# Designing a minibinder for a Yersiniaceae N-6 DNA methylase

Target, an N-6 DNA methylase from Yersiniaceae (possibly a single domain of it): MANHNNPHIAAFIALFNQTARYHHRYEVFRDFVQMAACAVHNQVVFSPPLEDEYLGLVKRYERDDVNRMGKLLGILRCGLGLQQSIYDDVLGRIFMSLELGDTHRGQFFTPFHISRMMAMLTVHDLESRLEQAPFLTVGEPACGSGGMVIAVAEQFSQAGYPPSHHLFASCVDIDPVASAMCFLQLALLQIPAEVITGNSLTAQYRRVLRTPAYYLHGWPARLESNEKSVVAY

Starting binder, 73 residues: SKIDLEKPKEILDEYLEDQKEKYGKHQAYKNQAKYLREKVEKVDPNKSNAEIAKELMEILHKGLSQFEKEMNQ

Computed backbone of the complex, before any changes:
Amino acid sequence: MANHNNPHIAAFIALFNQTARYHHRYEVFRDFVQMAACAVHNQVVFSPPLEDEYLGLVKRYERDDVNRMGKLLGILRCGLGLQQSIYDDVLGRIFMSLELGDTHRGQFFTPFHISRMMAMLTVHDLESRLEQAPFLTVGEPACGSGGMVIAVAEQFSQAGYPPSHHLFASCVDIDPVASAMCFLQLALLQIPAEVITGNSLTAQYRRVLRTPAYYLHGWPARLESNEKSVVAY
Amino acid sequence: SKIDLEKPKEILDEYLEDQKEKYGKHQAYKNQAKYLREKVEKVDPNKSNAEIAKELMEILHKGLSQFEKEMNQ
């Protein structure tokens, strides 16, 4: 089966289908990614508003289902790699496999193979650019689940440039579920990023989350002291 | 350095095989597969890297957008 090369997707779906059956499937997926995003963020830089958000969401669920959500996060982490990142849009694939787009305004995430082809074209001269700058910046004004950034990070890794040290991503999506999916995957893949829920056309930004790699690899200082070399696409 | 068209073509074949497994009976798949294979094969490798990247990105965006539209009908 061509789509079973990542067994963690099937495991995630099996456990997800048993999780919180008293709520609609989109609602449970939304709450899971938002709870997980808050928890992952707060393990590195504690935010009282995000802790309040997490605790508010927890109240919607029975204890056994909160425990199942912890297991879902563990499965997702394994699907994106424990020691070495496995670059894949795992949440995007799960979202589409569960047909959640039918209930959420026809949301459609770009298949990762397409993102991989686009990334190869966008950063075909990656080595040359990194000879002239210490890192590159990618902007995604409608980031979806983050698949395009993940595909670019794959190109960095394959060329021998750890994304944690050479890539910064600035991501925006108006859909808070998409931006939570993006943040969670970039966080687990050790990709330095800011992920913004907001309208990139009007610059009305509701929330900014920064990934663990952003803090752990000194990106605030690096971005202040260096001219950005932006990847345009 | 010159864009290597063979790697994207390999990924396109992988993508279309995965799509065939999921959607092989849908007309949307057949339309997408025909469109992408024909258009990618016709890209002139002698154009500049910028022209090749732009053309391929337009082909990919159009193939994805039309597939999404047809699947949502």

The site centers on a helical stretch of the target from His113 to Glu127, where Ile114, Met117, Met118, Met120 and Leu121 present a nonpolar surface. Just before it lie the target's Phe108, Thr110 and Pro111. The starting binder meets this region with helix 1, helix 3 and an N-terminal loop.

All structures and effects here are computed by prediction, and none is measured. Each round is compared with the parent sequence, the best design up to that point.

## Helix 1 and the middle of helix 3

Round 1 makes K22I in binder helix 1, and the variant is a poorer predicted binder. Neither lysine nor isoleucine keeps a steady contact with the target, so the contacts do not explain the loss. The parent sequence stays.

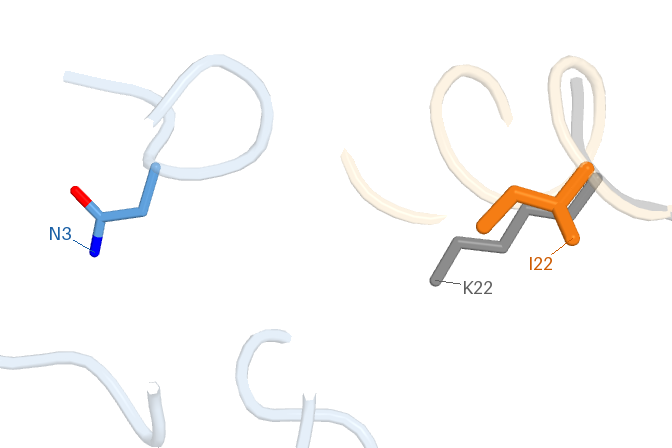
K22I beside target Asn3, with the old side chain gray, the new one orange and target residues blue. These views use one predicted model apiece and draw its polar contacts as dashes; some don't hold up in repeat predictions, and the text doesn't count them.

In round 2, M57W in binder helix 3 is predicted to destabilize the complex. Methionine lies against target Met118 and Leu121, whereas tryptophan keeps only Met118. Binder helix 1 gains contacts, including a hydrogen bond from Asp18 to target His113, but binder His61 and Leu64 lose theirs. The rigid ring probably fits less well than a flexible chain, and Met57 is retained.

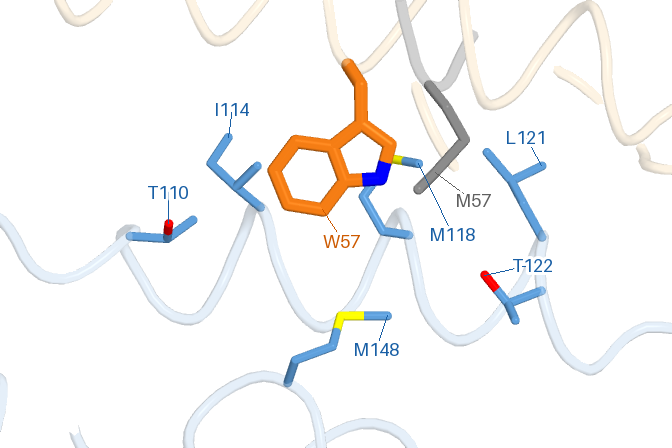
M57W among target Ile114, Met118, Leu121 and Thr122.

Round 3 tries I11K in helix 1, which is predicted to be severely damaging. Isoleucine rests on target His113 and Met117; with lysine, the binder cannot be placed reliably at all. A likely cause is that a charge replaces nonpolar packing, close to the positive target Arg116. The change is dropped.

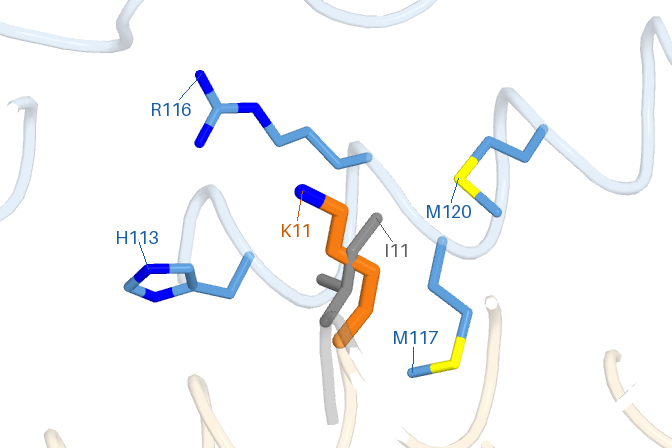
I11K with target His113, Arg116, Met117 and Met120.

## Along helix 3

Round 4 combines N49G and E68I, and the pair is predicted to bind more weakly. Binder Asn49 sits against target His124, which glycine only grazes, while Ile68 meets target Phe108 as glutamate does. Binder Met57 also loses target Leu121, and binder His61 loses target Met118. Glycine may loosen the helix, but the two changes cannot be judged separately. Neither is kept.

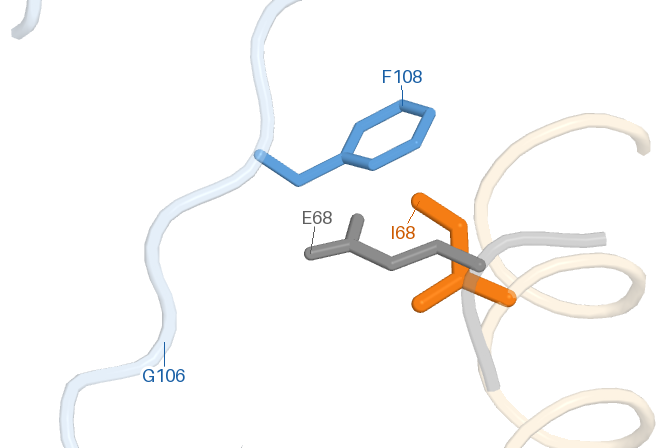
E68I near target Gly106 and Phe108.

With L64N, round 5 gives a better predicted binder. The binder's leucine leans on target Thr110, and asparagine only brushes target Thr110, Pro111 and Ile114. Added packing therefore does not account for the gain; a smaller, polar side chain may simply sit more comfortably at this partly polar edge. Asn64 enters the parent sequence.

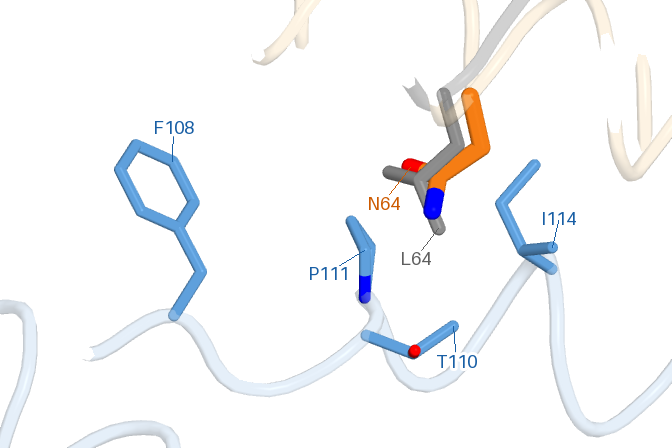
L64N facing target Phe108, Thr110, Pro111 and Ile114.

Round 6 pairs L56Q with E68K and is predicted to destabilize the complex greatly. Beforehand, binder Leu56 contacts target Leu121 and binder Glu68 contacts target Phe108; afterward, no dependable binding pose emerges. Putting a polar amide into a leucine-to-leucine contact is a plausible cause, although the charge reversal could contribute. Both changes are discarded.

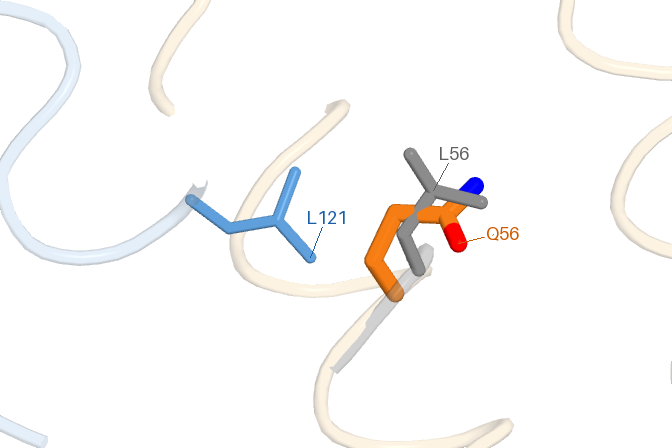
L56Q beside target Leu121, with the variant superimposed on the earlier design's pose.

L60A, in round 7, yields a far poorer predicted binder. Binder Leu60 spans target Met117 and Met118, while alanine touches only target Ile114. Contacts appear elsewhere, such as binder Pro8 on target Met117, without making up the loss. The methyl group probably leaves the center of the interface underfilled, so Leu60 stays.

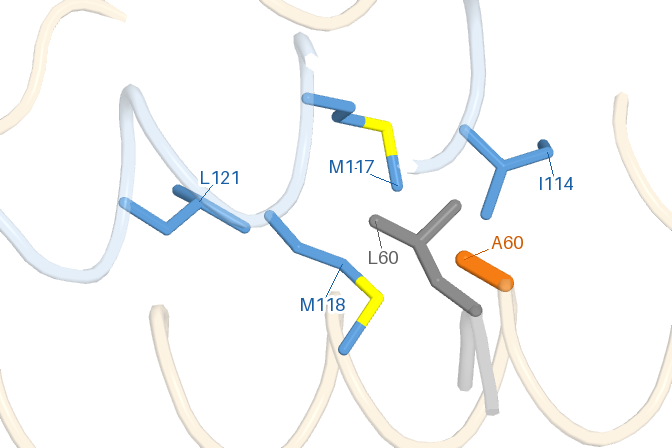
L60A opposite target Ile114, Met117, Met118 and Leu121.

## Around target Met117 and Leu121

Round 8 introduces A53K in helix 3, which is predicted to be advantageous. Alanine hardly reaches target Leu121, but lysine lies against it. Lysine's long hydrocarbon stem can cover a nonpolar residue while its charged tip stays in water, which may be what helps here. Lys53 is carried forward.

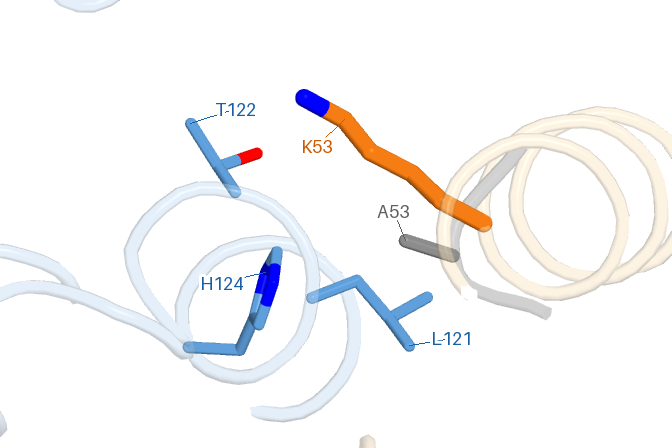
A53K next to target Leu121, Thr122 and His124.

In round 9, P8F and N64S together are predicted to stabilize the complex. In binder helix 1, Pro8 contacts only target Met120, whereas phenylalanine covers target Met117, Met120 and Leu121. Binder Ser64 retains just a glancing contact with target Ile114.

The surrounding contacts shift too. Binder Glu14 reaches target His113, binder Asp18 hydrogen-bonds to it, and binder Tyr15 gains target Met117. Meanwhile, binder Ile11 leaves target Met120, and binder Leu60 and His61 leave target Met118. An aromatic ring suits this methionine-rich patch, and removing proline may steady the helix, but neither change is tested alone. Both join the parent sequence.

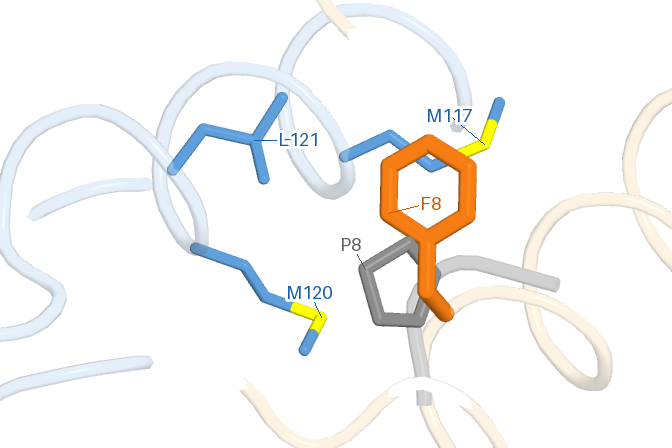
P8F against target Met117, Met120 and Leu121.

Round 10 makes I11F, and the variant is predicted to bind more weakly. Binder Ile11 now contacts target His113, Arg116 and Met117; phenylalanine trades His113 for Met120. Binder Leu60 and His61 regain target Met118, but binder Glu14 loses target His113, and binder Asp18 touches that histidine without its hydrogen bond. Taken with round 3, this suggests that the position needs a compact shape as well as nonpolar character. Ile11 is kept.

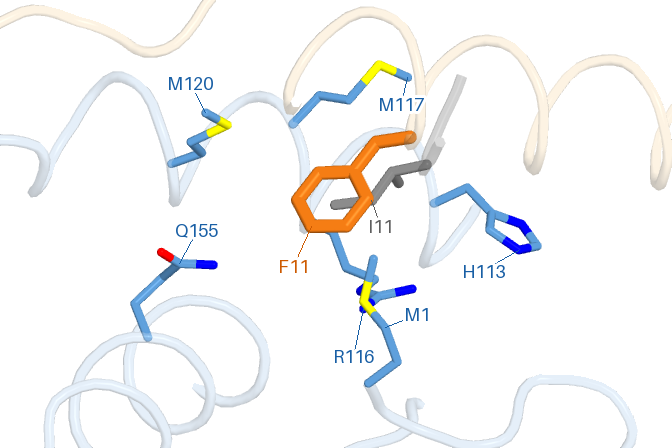
I11F surrounded by target His113, Arg116, Met117 and Met120.

## The ends of the binder

F67S, late in helix 3, is predicted to be strongly damaging in round 11. Binder Phe67 touches target Phe108 in the starting design, but in the current parent it has no lasting target contact, and neither does serine. The losses appear in helix 1, where binder Ile11 leaves target His113 and Arg116 and binder Glu14 leaves target His113, although binder Leu60 regains target Met118. The ring may support the binder's own fold and so position helix 1 indirectly. Phe67 stays.

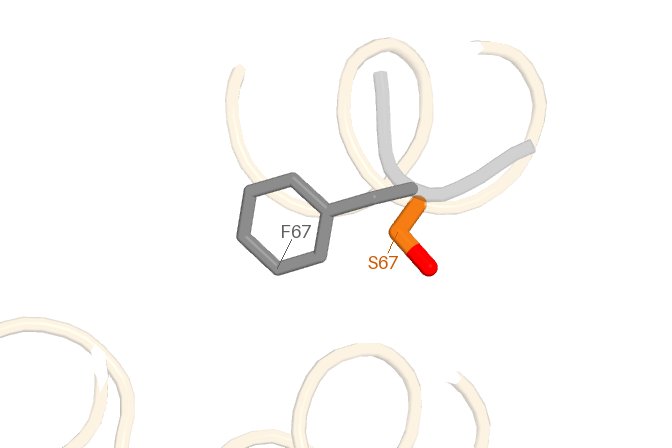
F67S, with the old binder superimposed on the new pose and no target residue close enough to draw.

Round 12 tests N72T near the binder's C-terminus, and it is predicted to be tolerated, scoring much like the parent. Neither polar side chain engages the target steadily, which fits the lack of effect. The parent sequence keeps Asn72.

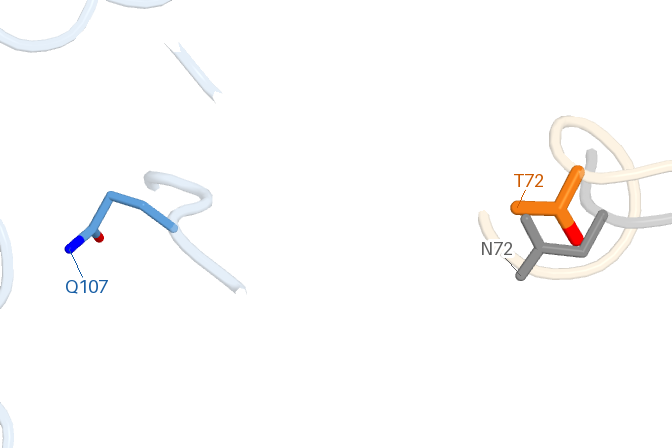
N72T near target Gln107.

In round 13, E68R leaves predicted binding about the same. Binder Glu68 no longer holds target Phe108 in this parent, and arginine forms no stable contact either. Charge here seems to matter little, which points toward L56Q as the cause in round 6, though that round has a different parent. The change is not adopted.

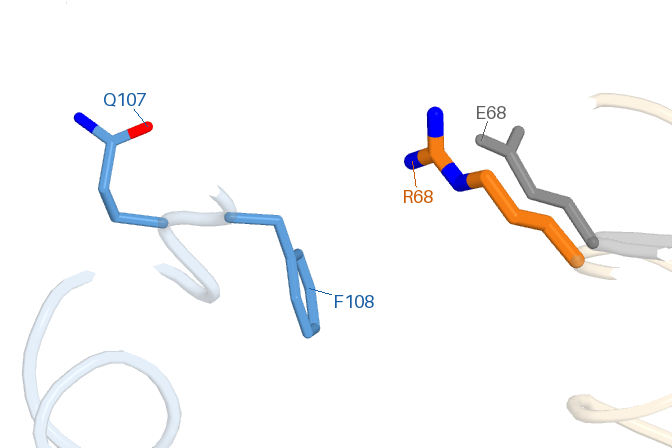
E68R near target Gln107 and Phe108.

Round 14 places I3E in the binder's N-terminal loop and produces a much poorer predicted binder. Isoleucine nestles against target Leu121 and His124, while glutamate has no persistent contact. Binder Phe8 also loses target Met120, and binder Asn49 loses target His124. A carboxylate probably favors water over this surface, releasing a nonpolar anchor. Ile3 remains.

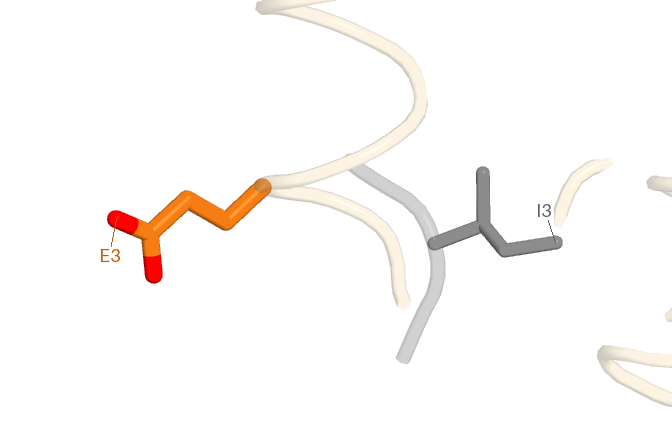
I3E, with the old binder overlaid on the new pose and no target residue near enough to show.

E68D, in round 15, is predicted to be neutral. Glutamate has no steady target partner, and the shorter aspartate only skims target Phe108. As with arginine, the position appears peripheral, and the parent sequence is unchanged.

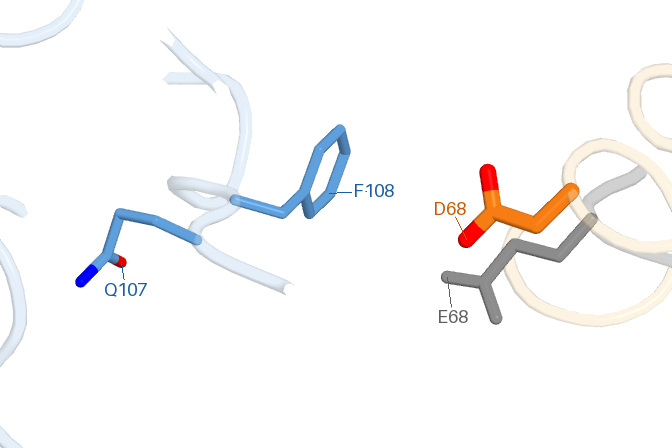
E68D near target Gln107 and Phe108.

## The whole interface

The best design comes from round 9 and carries P8F, A53K and L64S, the last by way of asparagine. It is predicted to bind far more tightly than the starting binder, and its modelled interface is confident.

Final binder: SKIDLEKFKEILDEYLEDQKEKYGKHQAYKNQAKYLREKVEKVDPNKSNAEIKKELMEILHKGSSQFEKEMNQ

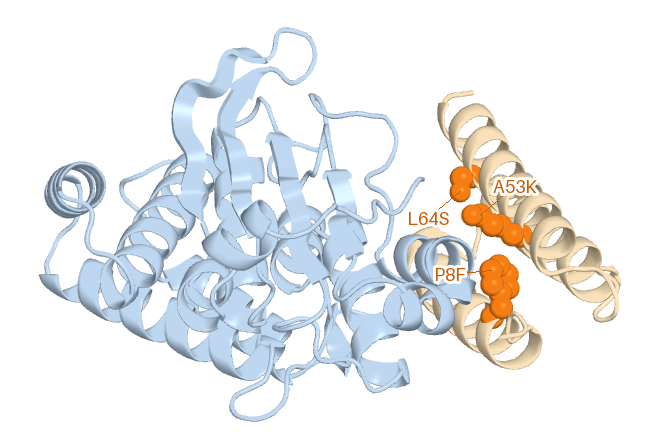
The final complex, with the target pale blue, the binder pale orange and side chains that differ from the start as orange spheres.

The predictions favor close nonpolar coverage of target Met117, Met118, Met120 and Leu121. On the binder, that means isoleucine at 3 and 11, leucine at 60 and flexible methionine at 57. Phe8 and Leu56 belong to the same patch, though their evidence comes from paired changes. At 53, a long side chain that reaches target Leu121 is preferred to alanine.

Around this center, binder Tyr15 covers target Pro111, His113, Ile114 and Met117, and binder Asn49 meets target His124. Acidic residues complement the rim in the final model: binder Glu14 forms a salt bridge with target Arg116, and binder Asp18 forms one with target Arg93 while hydrogen-bonding to target His113. Neither acid is varied, nor is binder Lys7, which rests on target Met120 with its like charge close to target Arg116.

The predictions also favor a small polar residue at binder position 64 and keeping Phe67 and Lys22, even without steady target contacts, while 68 and 72 accept the polar single changes tried. They argue against charge at 3 or 11, bulky rings at 11 or 57, and small replacements at 60 or 67.